Scientist: The starting design is a nanobody, and its target is a Fis family transcriptional regulator from Microbacteriaceae.

Target: MRWDNLFDDLEGQWETARLAEERDQRAEEERVRVARTVVRDRLRALTASDQGRPLRLSLSDGTWVDIRAKVLGRDCLSGDLVVPGEASASREERACILPLASVHALAMDRDQIRTSLQPLSELPPERGIVDRIGLPFVLRDLCRRRARVELRLAGSVVGGTLDRVARDHVDVAVHEAGTPRRESAVLGYRLVPLVGIVLVRV

Starting design: QVQLQESGGGLVQAGGSLRLSCAASAASSNILIWGWYRQAPGKERAAAAAADFEGNTFAADSVKGRFTISRDNAKNTVYLQMNSLKPEDTAVYYCAAVDRDSFYREYWGQGTQVTVSS

Predicted complex (target, then binder):
């Protein structure tokens, strides 16, 4: 008698329909979650989960850079510029601060896409002090310690010491690398709006 | 590497006071931001107070006016003066620091227990 197989088949059909409904509900929840994701969330996931891997970014001056991100702040990230073909050379000589507003595109492979879409609940909580660090704070630190910086702008580079950091701009005393900011070594002064900064080299 | 060590926690009655301390190891003397975080039982860790190298301070609304953060750069130490303590202030308190010399990396202490009895 084959009646026992009939009941087994019906149970299989019900279980299949239940699993399909659960899959549809998870897919809808995922679509809503992804729709609320911002670019900073994607960068946070990549920085937290894949810290050895450079980010490939298109910037507002039309150039591409590779940056090994170290710290993601509120509106900027710090890390090391990577030169193609260069191994792990001195990273402090390539240290940079990237304003997130200067990012035009992030090039990713399939693994990076998957990592960047990881739910934020599965990442270390972003409740650290560093999440409130913005570009002005970093510039004020550089200013206070009299660090020489190179500010990449659209079409030019300004190298020197920050004399002042204001609400929406910085004052730069221009001088050559390797010389301290002495009055006699200053080649000129520049007012640079923060919104015009594509990249900060330190 | 920066290593942070908290001290000064303990048991105190409601309305009482405690002073927490956190010292950074000799690996760096250039802390740009100090912070105190707390994690109450069953809750997520949350910022309580912070101070930056420019003298700006932050305090969460729940502790504003009661908690005061201060720093001693010569000792590479931060303090949290906690006054008018309430049972809801019971938590593990964590020290955090953002270090300039490690290019703005954030370091955390092991935590110190504060228990406020009614």
């Amino acid at each position: 008698m084959r009646w026992d197989n009939l009941f087994d088949d019906l149970e299989g059909q019900w279980e299949t329909a239940r699993l399909a409904e659960e899959r549809d509900q998870r897919a809808e929840e995922e679509r809503v979650r992804v729709a609320r994701t911002v670019v900073r969330d994607r960068l946070r996931a990549l920085t937290a989960s894949d810290q050895g891997r450079p980010l490939r970014l298109s910037l507002s001056d039309g150039t591409w850079v590779d940056i090994r991100a170290k710290v993601l702040g509120r509106d900027c990230l710090s890390g090391d510029l990577v030169v193609p073909g260069e191994a792990s050379a001195s990273r402090e000589e390539r240290a940079c601060i990237l304003p997130l507003a200067s990012v035009h595109a992030l090039a990713m492979d399939r693994d990076q896409i998957r990592t960047s879409l990881q739910p934020l609940s599965e990442l270390p909580p972003e409740r650290g002090i560093v999440d409130r660090i913005g570009l002005p704070f970093v510039l004020r630190d550089l200013c206070r310690r009299r660090a020489r910086v190179e500010l990449r702008l659209a079409g030019s580079v300004v190298g020197g010491t920050l004399d002042r950091v204001a609400r929406d701009h910085v004052d730069v005393a221009v001088h050559e690398a390797g010389t301290p900011r002495r009055e006699s070594a200053v080649l000129g002064y520049r007012l640079v709006p923060l919104v015009g900064i594509v990249l900060v080299r330190v | 590497q920066v290593q942070l060590q908290e001290s000064g926690g303990g048991l105190v009655q409601a309305g009482g006071s405690l002073r927490l301390s956190c010292a950074a190891s000799a690996a760096s003397s250039n802390i740009l931001i100090w912070g105190w975080y707390r994690q109450a039982p069953g809750k997520e860790r949350a910022a309580a107070a912070a101070a930056d190298f420019e003298g700006n301070t932050f305090a969460a609304d729940s502790v504003k006016g009661r908690f005061t953060i201060s720093r001693d750069n010569a000792k590479n130490t931060v303090y949290l003066q906690m006054n008018s303590l309430k049972p809801e202030d019971t938590a593990v308190y964590y020290c955090a620091a953002v270090d300039r010399d490690s290019f703005y990396r954030e370091y955390w202490g092991q935590g110190t227990q504060v228990t406020v009895s009614s």

How does it sit?

Colleague: Every structure and binding effect here is computed, with nothing measured. Numbering runs sequentially along each chain, without an antibody scheme. The binder's L32, I33, D52 and F53 gather around F137 on a target helix, while E54 forms a salt bridge with target R140. Framework Y37 hydrogen-bonds to the backbone of the target's R127–I129 loop. In CDR3, F103 rests on the target's strands and Y104 reaches the helix.

Scientist: Assume the first trial introduces L32I and G35Y in CDR1. Is binding predicted to drop?

Colleague: Yes, it's predicted to drop. I32 keeps leucine's contacts with target F137 and D141. Y35 presses on target I129, which glycine only grazed, but binder Y37 loses its hold there and V98 leaves target I133. The new ring may crowd its neighbours, though the swaps aren't separated.

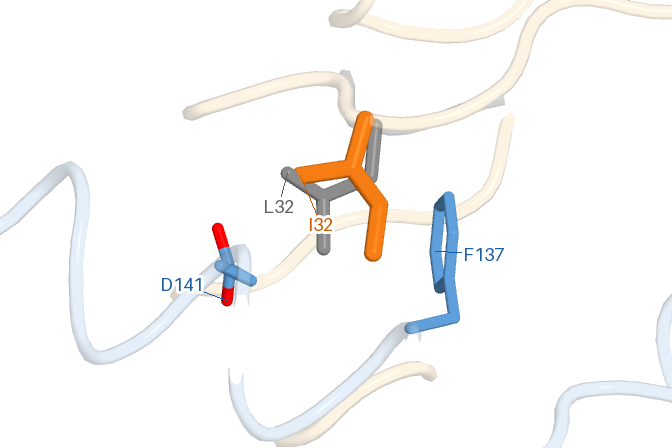
L32I near target F137 and D141, with the old side chain gray, the new one orange and target residues blue. Only one of the repeated predictions is pictured each time, with dashes for its possible hydrogen bonds; some don't hold up in repeat predictions, and the text doesn't count them.

Scientist: Is F53L, in CDR2, harmful or helpful?

Colleague: Very harmful, by prediction. Phenylalanine lies against target F137, D141 and R144, while leucine finds no lasting contact, and binder E54 switches its salt bridge from R140 to R144. A broad, flat ring probably suits this helix face.

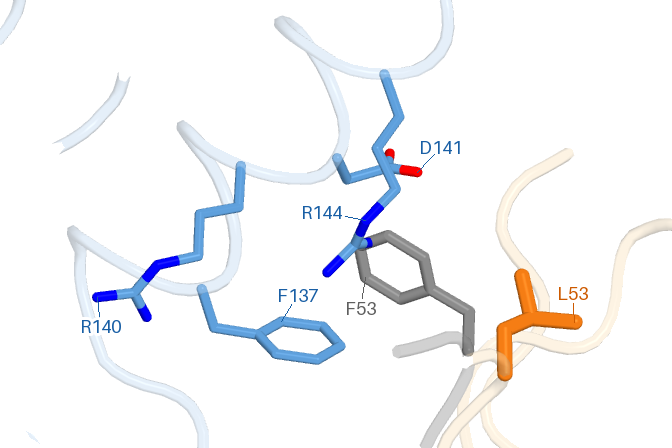
F53L with target F137, R140, D141 and R144.

Scientist: Any binding benefit from L32V, G35N and Y104F together?

Colleague: None, they're a predicted liability. V32 keeps leucine's partners, and N35 only brushes target I129. Without a hydroxyl, F104 loses the hydrogen bond to target D141 and settles against V71, I133 and V138. Binder Y37 and V98 lose the same contacts as with G35Y, hinting that position 35 has little room.

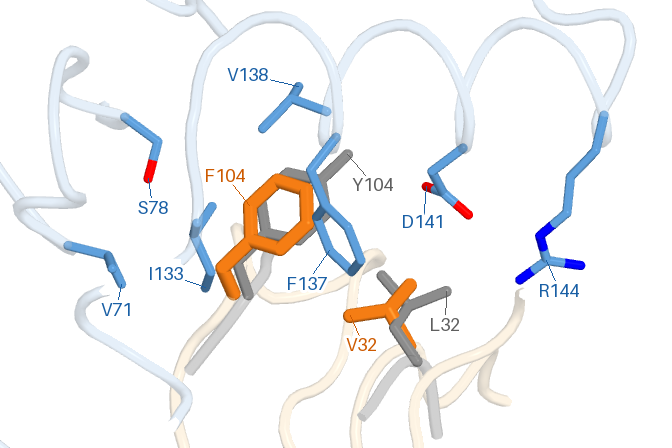
Y104F and L32V with target V71, I133, F137, V138 and D141.

Scientist: I'm deciding whether to order R100Q, in CDR3. Better or worse than the working design?

Colleague: Neither, it's predicted to bind about the same. Glutamine replaces a like-charge encounter with target R145 by a hydrogen bond, but both it and binder Y104 give up packing on target D141. Those effects may cancel, and R100 stays.

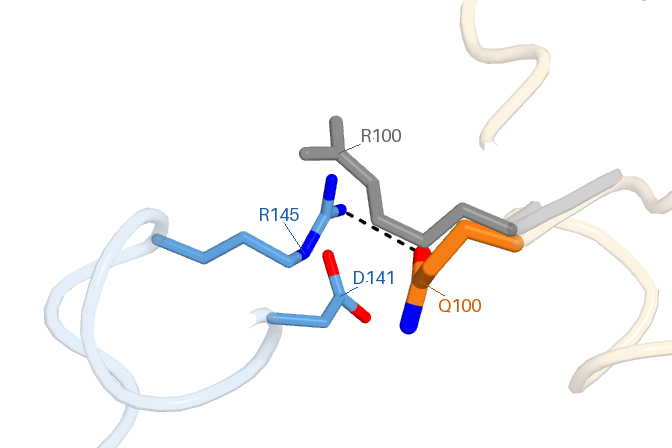
R100Q with target D141 and R145.

Scientist: Is combining L32G, G35K and F103I neutral for binding?

Colleague: No, it's predicted to be strongly detrimental, and the binder has no reliable placement. The swaps remove leucine from target F137, take a ring off the strands and put a charge beside greasy I129. Any could contribute.

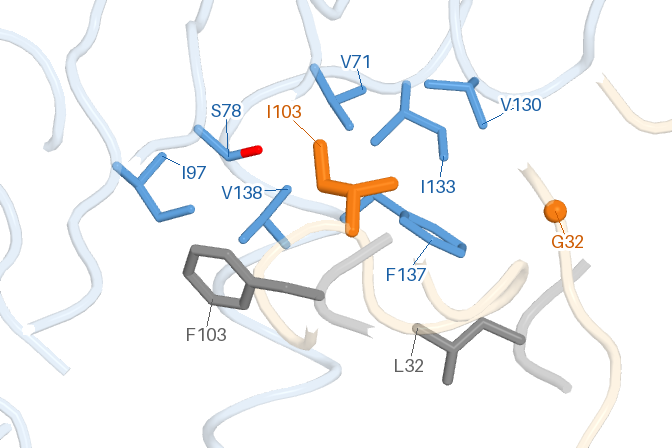
F103I and L32G with target V71, S78, I97 and F137.

Scientist: Suppose Y104G comes alone. Is binding predicted to fall?

Colleague: Yes, it is. Tyrosine packs on target I97, V138 and D141 and hydrogen-bonds to that aspartate, whereas glycine merely skims V71 and V130. Binder F103 picks up V138 but lets go of A95 and C96, apparently a poor substitute for the missing ring.

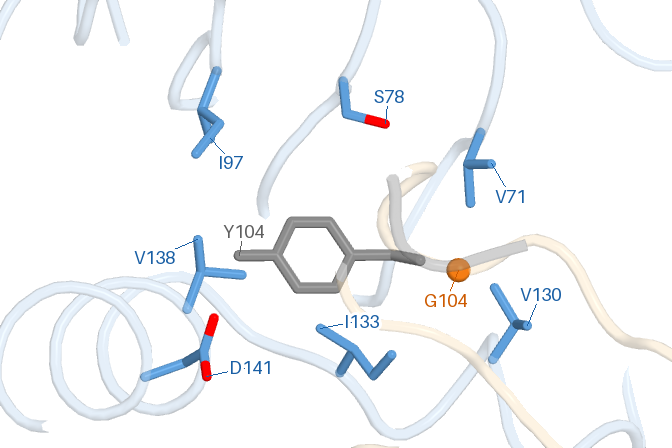
Y104G with target V71, I97, V130, V138 and D141.

Scientist: Do L32P, I33R and Y104R help or harm the complex?

Colleague: They're predicted to harm it badly, leaving no trustworthy pose. Binder I33 normally touches target I129, I133 and F137, so arginines here and at 104 would bring charge to largely hydrophobic surfaces. Proline may also distort CDR1.

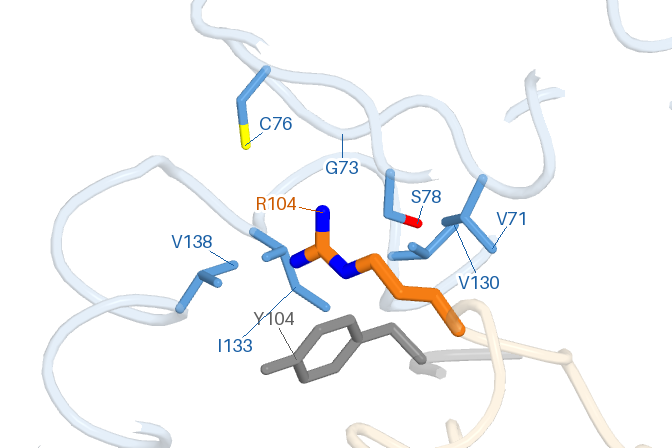
Y104R, with the variant laid onto the earlier design's pose, near target V71, V130, I133 and V138.

Scientist: Any benefit from L32Y with Y104F?

Colleague: None, they're a large predicted liability, with no dependable pose. F104 still allowed one alongside V32 and N35, so I suspect tyrosine is too bulky for leucine's place by target F137.

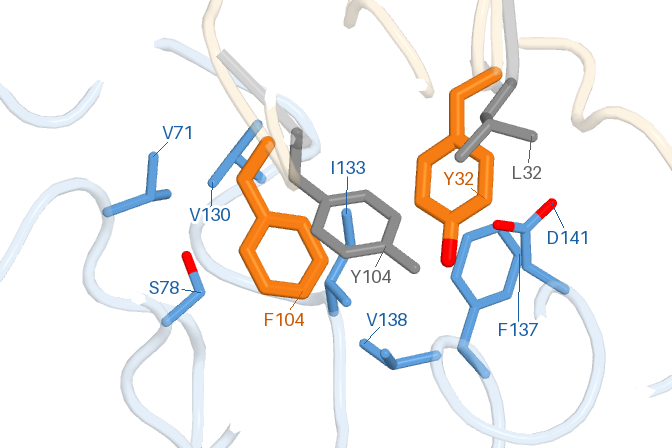
Y104F and L32Y with target V71, F137, V138 and D141.

Scientist: Would a variant with F103P and E106Q, both in CDR3, bind better or worse?

Colleague: Better, the prediction says, so both enter the working design. Proline keeps target S78, G79 and A95 while giving up C96, I97 and V202. Next door, binder S102 gains hydrogen bonds to target K70 and D80. Q106, like the glutamate, hardly touches the target. Proline may shape the loop favourably, but the credit can't be divided.

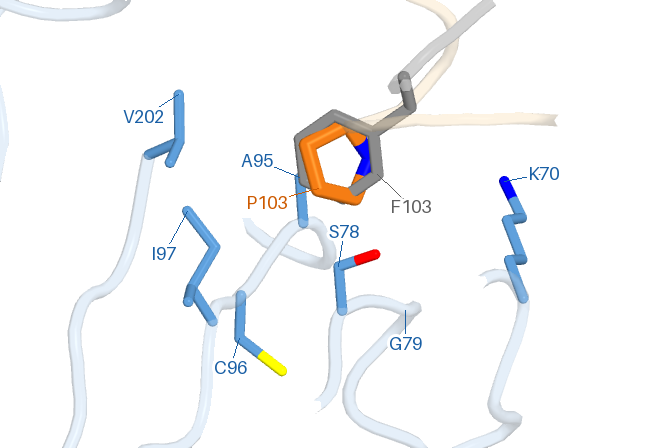
F103P with target K70, S78, G79, A95, C96, I97 and V202.

Scientist: Are F58W in CDR2 and D101S in CDR3 neutral together?

Colleague: No, they're predicted to be detrimental. F58 leans on target R132, as aromatic rings often do with arginine, but tryptophan makes no stable contact in this model. Serine also loses aspartate's faint touch on target K70.

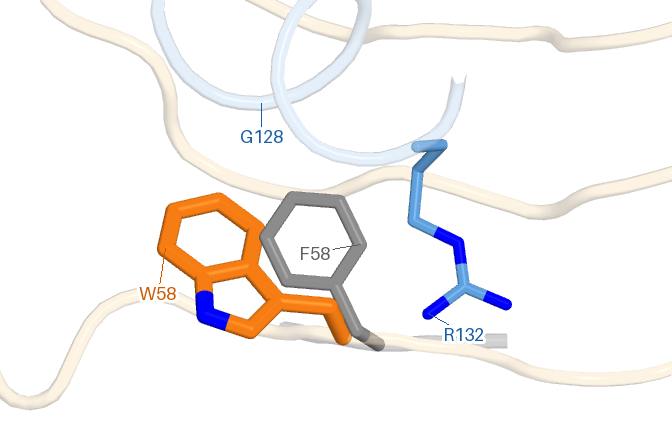
F58W with target G128 and R132.

Scientist: Assume F58L instead. Is binding expected to drop?

Colleague: Yes, sharply. Leucine loses target R132, and binder S102 loses its hydrogen bond to target D80. Arginine's flat end probably needs a well-placed ring to rest on.

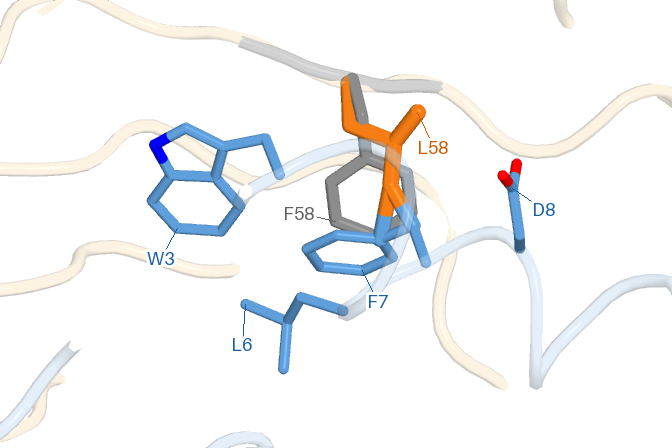
F58L, with the old binder laid onto the new pose, near target W3, L6, F7 and D8.

Scientist: Is L32F with G35N harmful or helpful?

Colleague: Predicted to be very harmful, with no credible placement. N35 appeared earlier in a design that kept a pose, so suspicion again falls on a ring at 32 crowding target F137 and D141, though the designs differ elsewhere too.

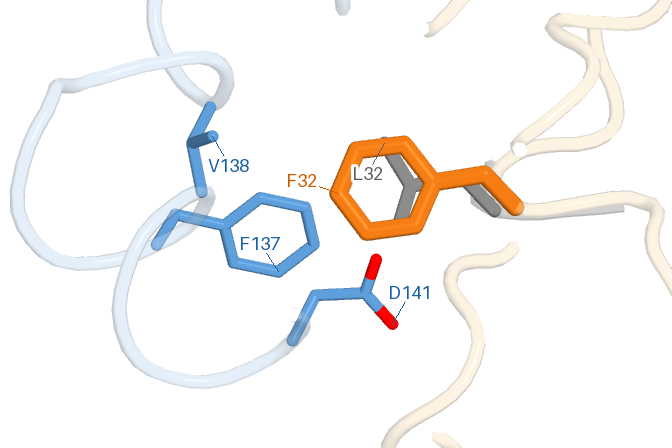
L32F with target F137, V138 and D141.

Scientist: Any benefit from D99F, in CDR3?

Colleague: Yes, a predicted benefit, and the working design takes it. Neither residue holds a contact with the target. Binder I33 gains target R132 while V98 loses I129, which doesn't really explain the gain. The effect may come through loop shape.

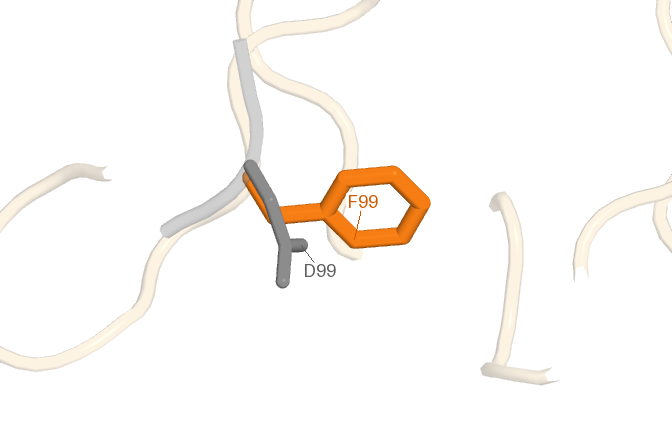
D99F, with no target residue close enough to be drawn.

Scientist: If I order E54I with F58Y, both in CDR2, should I expect better or worse binding?

Colleague: Much worse, by prediction. Y58 still rests on target R132, and I54 keeps glutamate's packing on F137 and R140, but the salt bridge with R140 is gone. That is the likeliest cause, although the swap isn't isolated.

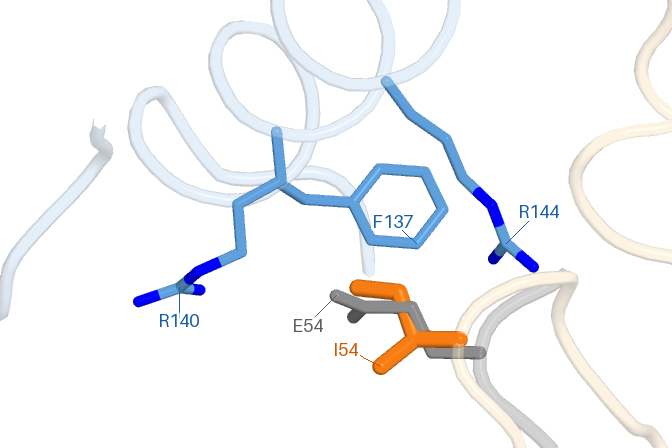
E54I with target F137, R140 and R144.

Scientist: Is A50G, in CDR2, neutral when combined with F58W and D101S?

Colleague: No, the trio is predicted to be beneficial and is carried forward. Positions 50 and 101 make no firm target contact, but W58 now packs on target R132 and hydrogen-bonds to the G128 backbone. Binder P103 gains target K70 and D80, and Y104 gains V71, while some D141 packing and the bond from S102 to K70 go. Glycine may make room for the tryptophan that fared poorly earlier, but D99F has also arrived since then.

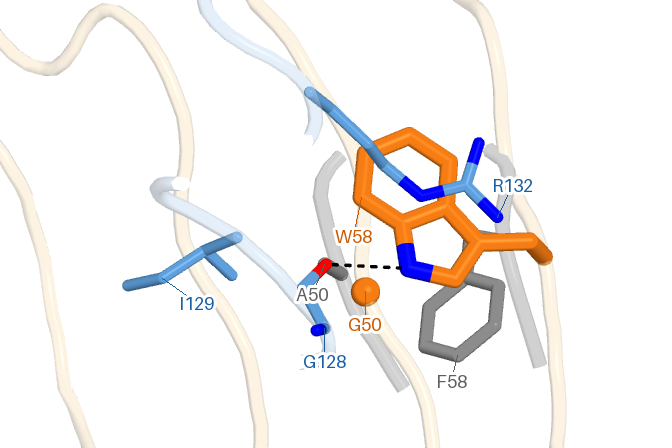
F58W and A50G with target G128, I129 and R132.

Scientist: Assume Y104H is introduced. Is binding predicted to drop?

Colleague: Yes, steeply, and the pose becomes uncertain. Tyrosine now packs on target V71, S78 and V138, hydrogen-bonding to S78 through its backbone and to D141. Histidine is shorter and more polar, and probably can't span that site.

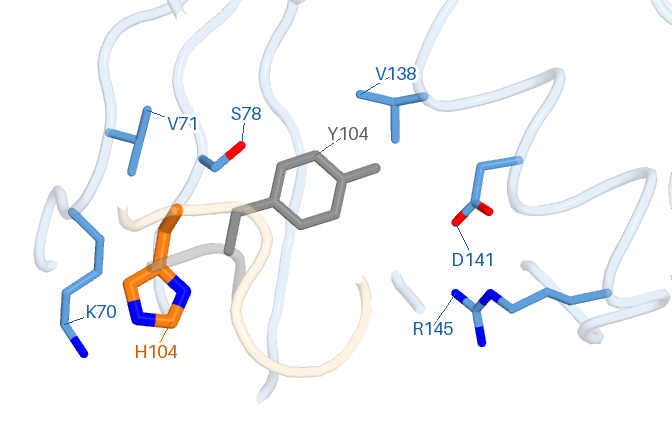
Y104H with target V71, S78, V138 and D141.

Scientist: Are G35H, D52I and Y104R harmful or helpful?

Colleague: Predicted to be very harmful, and the binder sits differently. H35 hydrogen-bonds to target D141, I52 touches D141 where aspartate touched F137, and R104 trades tyrosine's contacts for a backbone hydrogen bond to R144. These new contacts apparently don't make up for the original arrangement.

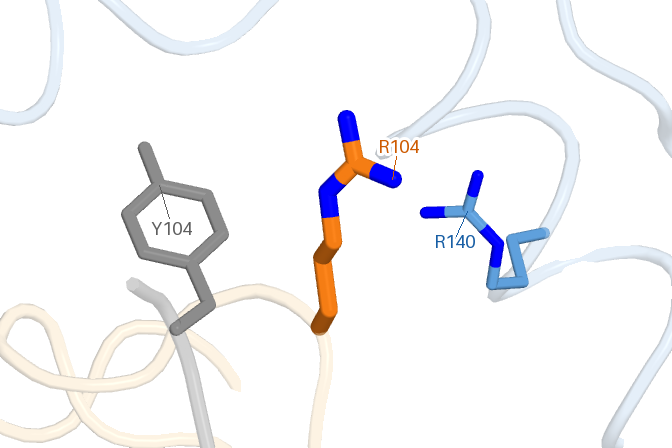
Y104R, with the old binder laid onto the new pose, near target R140.

Scientist: Which design comes out best overall?

Colleague: The one carrying A50G, F58W, D99F, D101S, F103P and E106Q. It's predicted to bind far better than the start, with a confidently modelled interface.

Final design: QVQLQESGGGLVQAGGSLRLSCAASAASSNILIWGWYRQAPGKERAAAAGADFEGNTWAADSVKGRFTISRDNAKNTVYLQMNSLKPEDTAVYYCAAVFRSSPYRQYWGQGTQVTVSS

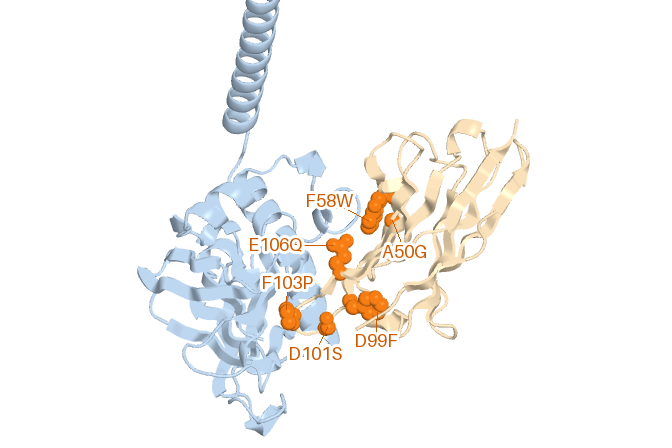
The whole final complex, with the target pale blue, the binder pale orange and side chains that differ from the start as orange spheres.

Scientist: So what does this target want from a binder?

Colleague: Along the target's F137–R145 helix, the predictions favour leucine at binder position 32, phenylalanine at 53 and an acid at 54 for R140. Tyrosine at 104 links that helix to the strands, where proline at 103 fits, accompanied by Q106. Around the target's loop, they favour hydrophobic I33 and V98, Y37 for backbone hydrogen bonds, and a ring at 58 against R132, with tryptophan succeeding in the company of G50, F99 and S101. Position 100 tolerates glutamine.

They argue against leucine at 53 or 58 and against replacing Y104. Rings at 32, any side chain at 35 and loss of the acid at 54 also look unfavourable, though that evidence comes only from combined swaps.